Side-chain substitutions in a minibinder against a DUF1659 protein

The target was a DUF1659 domain-containing protein from Eubacteriaceae.

Target sequence: MAVEQTVITTKMVLKNDMGVNEKGIPVVKSKSYNNIDPLSANADVYDAAQLIAGVQVNPLLDVHKVEESVLTNVL

Starting binder sequence: MSDLEKLEKINKALNKILAPGAQPKEAKKFKGGKGESPKDKPSDVDIVSYAKGLKAVKFVFDDKNKTVTFFYKNGTSYTFSYKSSLSDLFDQ

Predicted complex (target, then binder):
């Protein structure tokens, strides 16, 4: 049995710091960018996220790369 | 740097990481064609993806009206509004 993983979808998610709500609980906003090339270098994804964050009002906390994969027995 | 320069940098960076088939199909119909462009506003990511997907040949900012217009090779254009700044295009 030879199980292989193939990444089939990738999205980039920006997490922005919205401060705290009226109860003092931190609020985070997520902005998703679909259709990222699964073969993209992480540095290139991060660079795009940083450029977008540079025009956003709320500070960027994190950049997430979300991948979906299929597992296949290739024998 | 100017808003145009910022948008051009963002567009270039997105071009480098978007999948080859990530062209927004809906952008061709956004101008009120068949297939019902969103009656809702486009998603925030769509303005950059629209420009990339349609290979816009020109961006024109109108600072007075707070709009950006994308012009395409076939002579069509789309105009998107932002209220106060370029951040309105990329904030949720």
């Amino acid at each position: 049995m030879a199980v292989e993983q193939t990444v089939i979808t990738t999205k980039m998610v920006l997490k922005n710091d919205m401060g705290v709500n009226e109860k003092g609980i931190p609020v985070v906003k997520s902005k998703s960018y679909n259709n990222i090339d699964p073969l993209s270098a992480n540095a290139d994804v991060y660079d795009a996220a940083q450029l977008i964050a540079g025009v956003q009002v709320n500070p960027l906390l994190d950049v997430h790369k979300v991948e979906e994969s299929v597992l296949t027995n290739v024998l | 740097m100017s808003d145009l320069e910022k948008l051009e940098k963002i567009n270039k960076a997105l071009n480098k990481i978007l999948a080859p088939g990530a062209q927004p199909k809906e952008a061709k119909k956004f101008k009120g064609g068949k297939g019902e462009s969103p009656k809702d506003k486009p998603s925030d990511v769509d303005i950059v993806s629209y420009a990339k997907g349609l290979k816009a040949v020109k961006f024109v900012f109108d600072d007075k009206n707070k709009t950006v217009t994308f012009f395409y090779k076939n002579g069509t254009s789309y105009t998107f509004s932002y209220k106060s700044s370029l951040s309105d295009l990329f904030d949720q």

All structures and effects described here were computed, with each outcome drawn from a comparison of predicted interfaces rather than from measurement.

1. The first candidate combined L18I and E36P, both in binder loops. L18 had grazed target N34, N35, I36 and D37, while E36 had no lasting contact with the target. In the model, the pair appeared to leave the binder no better or worse at binding. I18 kept the same light contacts and P36 made none, so a similarly sized hydrophobic residue seemed acceptable at position 18. The starting design remained the parent.

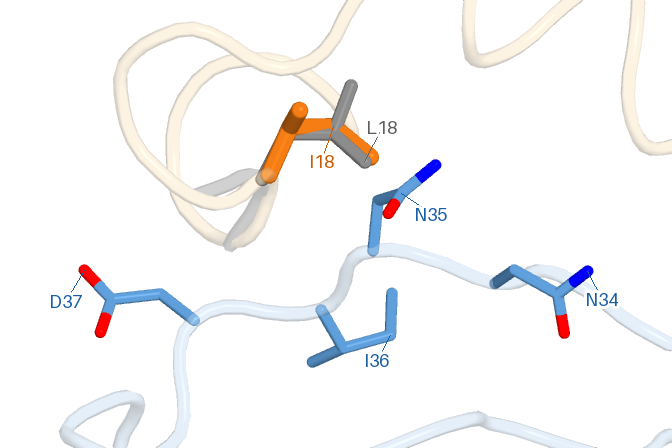
L18I beside target N34, N35, I36 and D37, with the old side chain in gray, the new one in orange and target residues in blue. These views use one predicted model apiece and draw its polar contacts as dashes; the text goes by what most predictions agree on, which may be fewer bonds.

2. Y50W in the binder's second helix was paired with S85I in its third. Neither original residue had engaged the target consistently. According to the prediction, the pair made the binder better at holding the target. The new side chains also stayed off the interface, but the binder's C-terminal contacts shifted. The backbones of D88 and L89 gained hydrogen bonds to target K31 and Y33, respectively, and F90 left target V55 and gained contact with Y33. Binder D91 lost a hydrogen bond to the backbone of target V57. The larger hydrophobic residues may have changed how the third helix sat, though their effects could not be separated. Both were carried forward in the new parent.

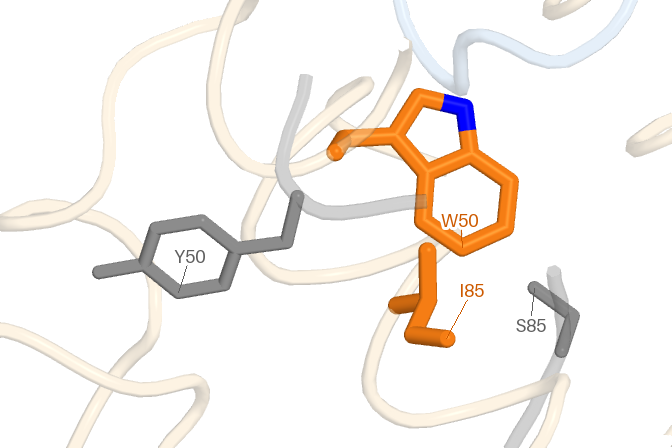
Y50W and S85I, with no target residue near enough to be drawn.

3. L14Y changed a first-helix residue that had lightly brushed target M12, A48 and I52. Relative to the parent, it was predicted to be highly detrimental to binding. The model could no longer place the binder reliably, so no new contacts could be read. A rigid aromatic ring with a polar hydroxyl probably fitted poorly where leucine had lain near these nonpolar side chains. The substitution was dropped.

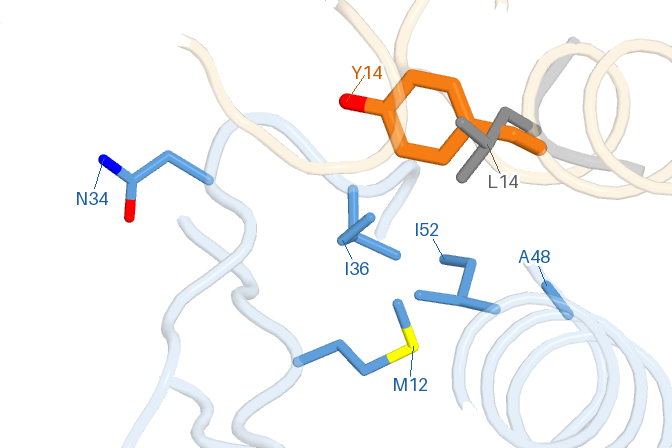
L14Y with target M12, N34, I36, A48 and I52.

4. The next candidate carried K16R in the first helix and F90M in the third. K16 had formed a salt bridge with target D44, and F90 had rested against target Y33 and I52. This binder was predicted to bind much more loosely, and its position on the target was uncertain. Arginine preserved the charge but changed its geometry, while methionine replaced a flat ring with a flexible chain. Either could have been responsible, and neither was kept.

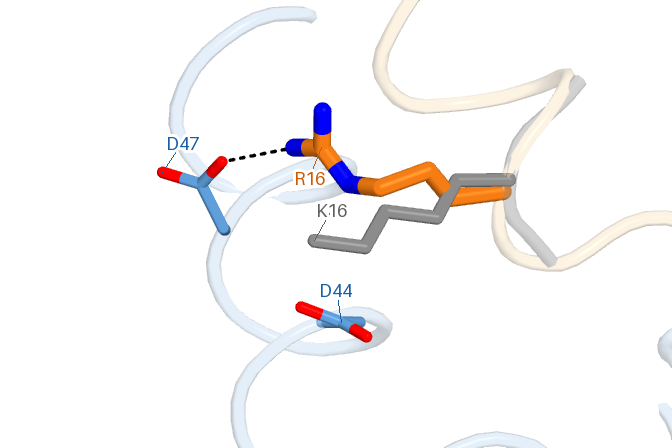
K16R near target D44 and D47.

5. A19D, in the loop after the first helix, came with V48R in the second helix. Binder A19 had shared a backbone-to-backbone hydrogen bond with target N35, and binder V48 had packed against that same asparagine. In this variant, the modelled interaction was greatly weakened, with no dependable arrangement of the two chains. Aspartate near target D37 may have been repelled, or the long, charged arginine may have crowded N35. The parent was unchanged.

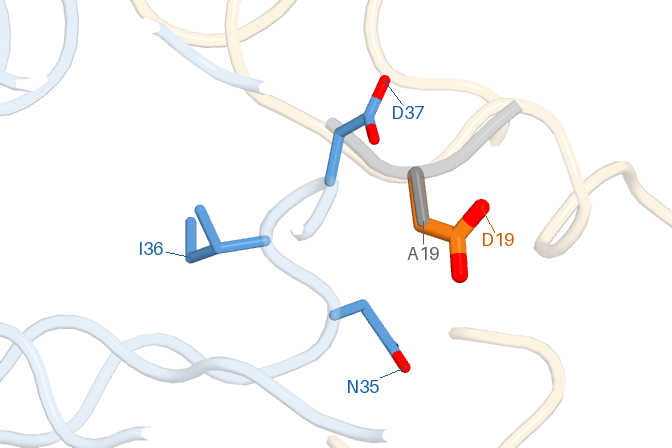
A19D alongside target N35, I36 and D37.

6. I17Y and P20R altered the end of the first helix and the following loop. I17 had nestled among target M12, I36, S40, D44 and V45, with its backbone hydrogen-bonded to D37 and S40. P20 had leaned on target D37. Incorporating both was predicted to reduce affinity sharply, and the model gave no trustworthy complex. Tyrosine may have been a poor match for a site suited to a compact aliphatic group, and losing proline may have loosened the loop. Both were discarded.

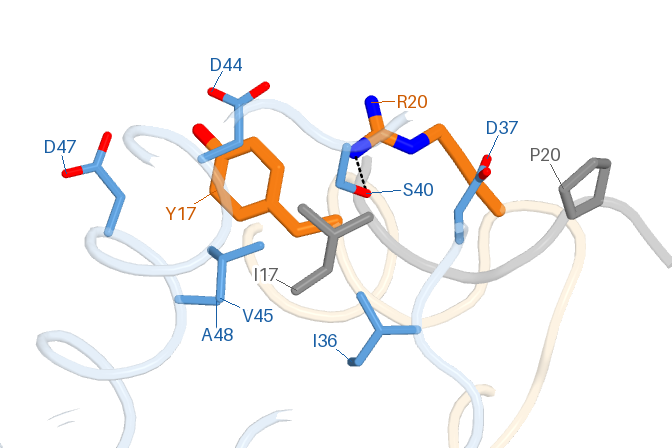
I17Y and P20R with target I36, D37, S40, D44, V45, D47 and A48.

7. D91W changed the binder's C-terminal tail. In the parent, D91 had formed salt bridges with target K29 and K31, lain against K31 and Q56, and shared a backbone hydrogen bond with V57. In the model, tryptophan appeared to leave the binder far worse at binding, without a well-defined placement. Aspartate's short, negatively charged side chain suited the neighboring lysines, so lost charge, added bulk or both were plausible causes. The parent kept D91.

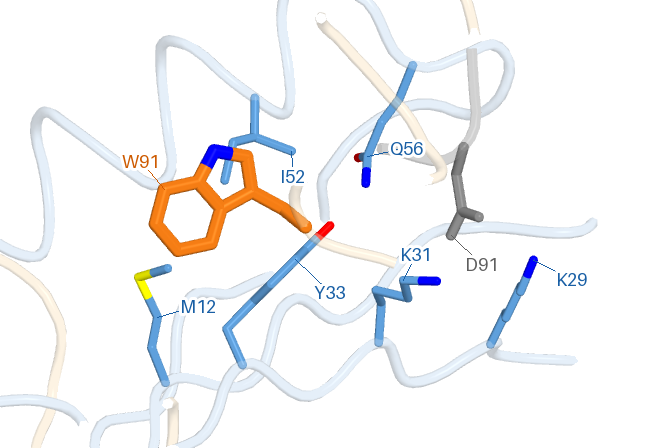
D91W laid onto the parent's pose, with target M12, K29, K31, Y33, I52 and Q56.

8. A13R replaced a first-helix alanine that had sat against target A48. According to the prediction, it made the binder much worse at holding the target, and the docking became unreliable. Facing alanines let helices approach closely, so this position probably had little tolerance for anything beyond a methyl group. The acidic target residues D44 and D47 lay nearby but apparently did not compensate. The substitution was not retained.

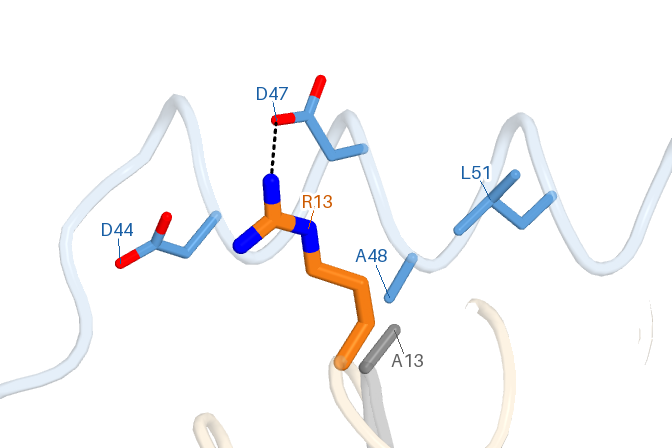
A13R facing target D44, D47, A48 and L51.

9. A13S was combined with L18F. A13 had contacted target A48, and L18 had only skimmed target N34, N35 and D37. Against the parent, the pair was predicted to be severely detrimental to binding, and no credible binding mode emerged. Serine would have put a hydroxyl into a close nonpolar contact, while phenylalanine was bulkier than the isoleucine tolerated earlier at position 18. The result did not show which mattered, and the parent stood.

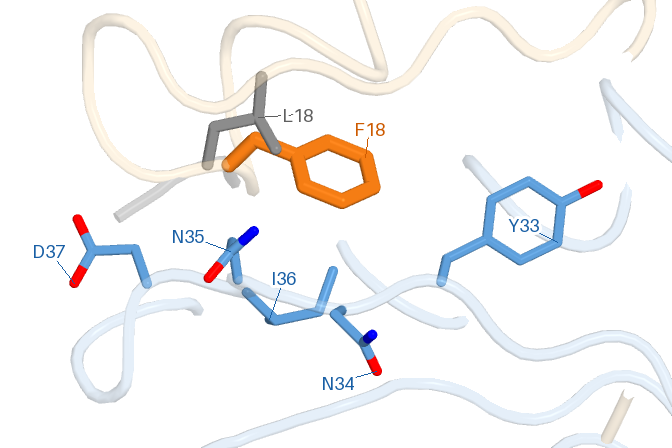
L18F next to target Y33, N34, N35, I36 and D37.

10. I10V and I17D both lay in the first helix. I10 had packed against target L51, I52 and V55, and I17 had occupied the site around target M12, I36 and V45. The candidate was predicted to bind far more loosely, with its orientation unresolved. Valine shortened a side chain on a hydrophobic patch, and aspartate brought negative charge into a largely nonpolar site bordered by target D37 and D44. The latter looked chemically harsher, but neither was tested alone. Neither went forward.

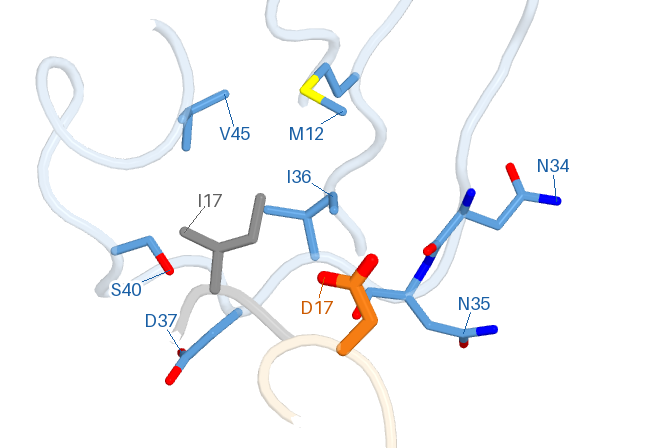
I17D laid onto the parent's pose, among target M12, N34, N35, I36, D37, S40 and V45.

11. L18F and A19F placed adjacent aromatic rings in the loop after the first helix. L18 had been at the margin of target N34, N35 and D37, and A19 had bonded to N35 through the backbone. The computed interaction was weakened drastically, leaving the complex poorly defined. Backbone hydrogen bonds require a close approach, which one or both rings may have obstructed. The parent's loop was retained.

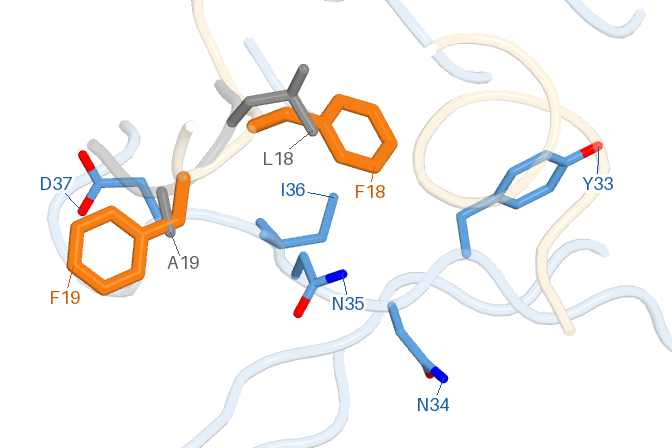
L18F and A19F with target Y33, N34, N35, I36 and D37.

12. F90Y and D91A changed neighboring residues near the binder's C-terminus. F90 had contacted target Y33 and I52, and D91 had paired with target K29 and K31. Incorporating them was expected to lower affinity greatly, and the model did not settle on a convincing complex. Alanine could not form the salt bridges, and tyrosine added a hydroxyl to a hydrophobic contact. Either may have contributed, and both were set aside.

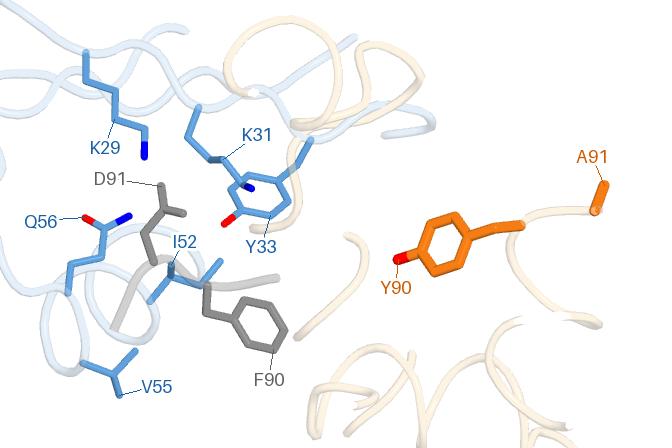
F90Y and D91A laid onto the parent's pose, with target K29, K31, Y33, I52, V55 and Q56.

13. G35I, in a binder loop, accompanied D91E. G35 had made no regular contact with the target, whereas D91 had engaged target K29, K31, Q56 and V57. In the model, the pair appeared to leave the binder much worse at binding, with no secure placement. Glutamate kept the charge but carried it farther out, possibly disturbing the fit to the lysines. Isoleucine could also have strained a loop that relied on glycine's flexibility. The parent stayed in place.

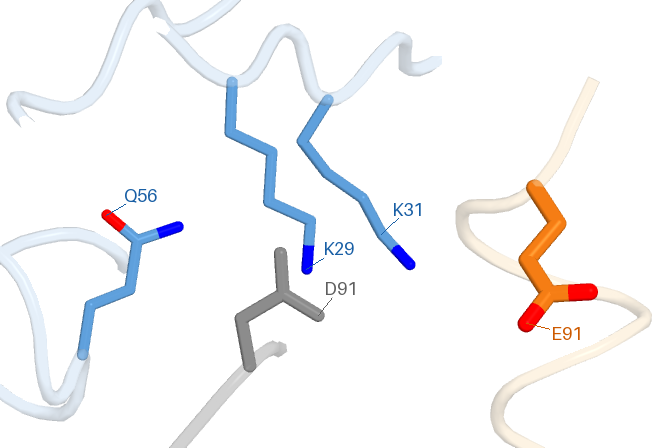
D91E laid onto the parent's pose, near target K29, K31 and Q56.

14. A13W was tested together with D91E. Binder A13 had faced target A48, and D91 had bridged target K29 and K31. According to the prediction, this candidate was far poorer at holding the target, and its contacts could not be assigned reliably. Tryptophan seemed too large for the close helix contact, consistent with A13R, so the result said little about glutamate alone. Neither substitution was adopted.

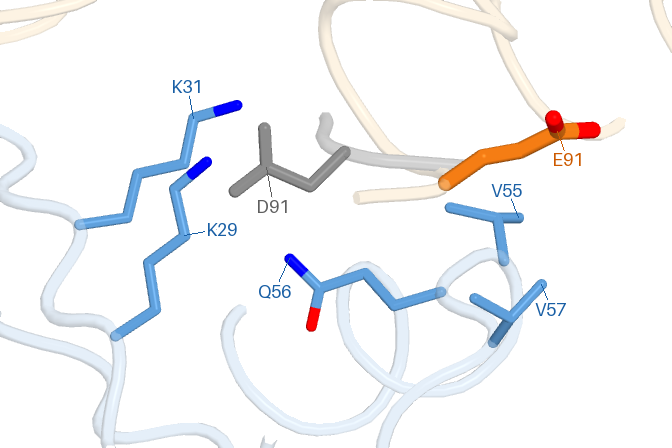
D91E with target K29, K31, V55, Q56 and V57.

15. A19H and D91S changed residues that had formed backbone hydrogen bonds with target N35 and V57, respectively. D91 had also supplied the salt bridges to target K29 and K31. Compared with the parent, the pair was likely, by the prediction, to be very harmful to binding, and the binder's location was left in doubt. Histidine may have crowded the loop, and serine lacked the charge to pair with the lysines. The parent was kept.

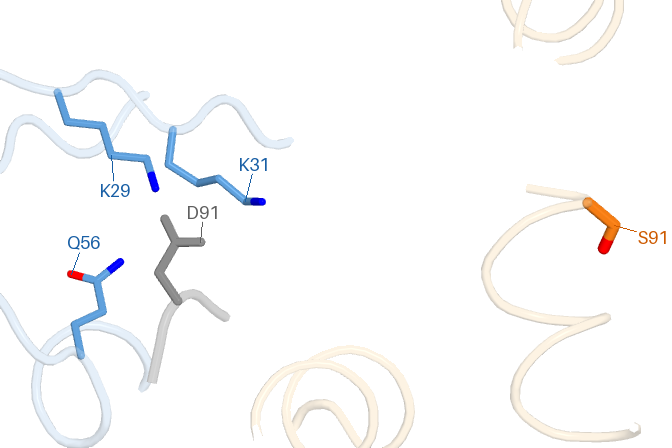
D91S laid onto the parent's pose, beside target K29, K31 and Q56.

16. N11L replaced a first-helix asparagine that had no persistent contact with the target. This binder was predicted to bind much more tightly than the parent. L11 also stayed clear of the target. Elsewhere, the backbone of binder G53 gained a hydrogen bond to target N35, while binder A22 lost contact with N35 and D91 with target Q56. These small shifts did not explain so large a gain. Leucine favors helices more than asparagine does and may have steadied the helix that carried much of the interface. N11L was kept.

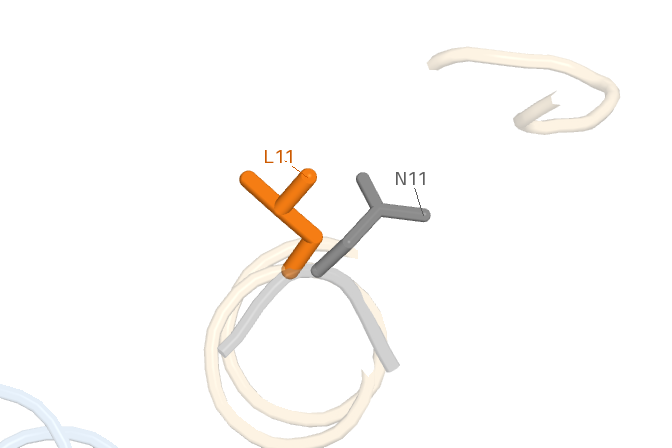
N11L, with no target residue within drawing range.

The best design overall carried N11L, Y50W and S85I. It was predicted to bind far better than the starting design, and its interface was modelled with confidence.

Final binder sequence: MSDLEKLEKILKALNKILAPGAQPKEAKKFKGGKGESPKDKPSDVDIVSWAKGLKAVKFVFDDKNKTVTFFYKNGTSYTFSYKSILSDLFDQ

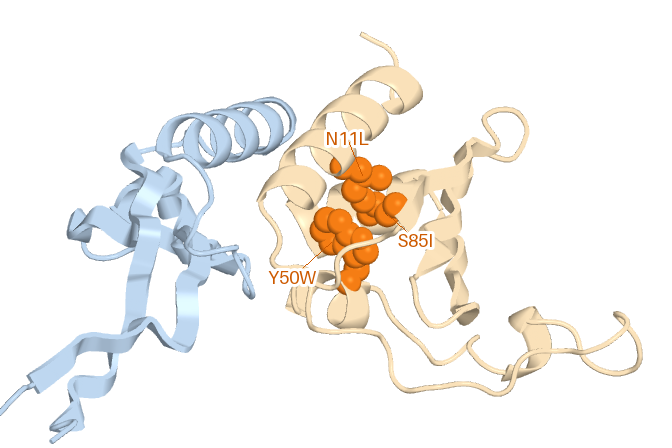
The whole final complex, with the target in pale blue, the binder in pale orange and the side chains that differ from the start as orange spheres.

The predictions favored a close, mostly aliphatic fit between the binder's first helix and the target's helical face. Binder I10 covered target L51, I52 and V55, with K6 and K9 alongside. Alanine suited position 13 opposite target A48, and isoleucine suited position 17 among target M12, I36 and V45. K16 supplied a positive charge for target D44, while the small A19 accompanied backbone pairing with target N35.

At the binder's C-terminal end, the favored arrangement had L86 on target V55, an aromatic F90 on target Y33 and I52, and a short, acidic D91 pairing with target K29 and K31. The backbones of binder D88, L89 and D91 added hydrogen bonds to target K31, Y33 and V57.

The clearest things to avoid, each tested alone, were tyrosine at binder position 14, arginine at 13 and tryptophan at 91. Changes at 10, 16, 17, 19, 20, 48 and 90, and phenylalanine at 18, were disfavored only in pairs, so their individual costs remained uncertain. Overall, the predictions favored preserving the contact residues and seeking gains through hydrophobic substitutions at helical positions that did not touch the target.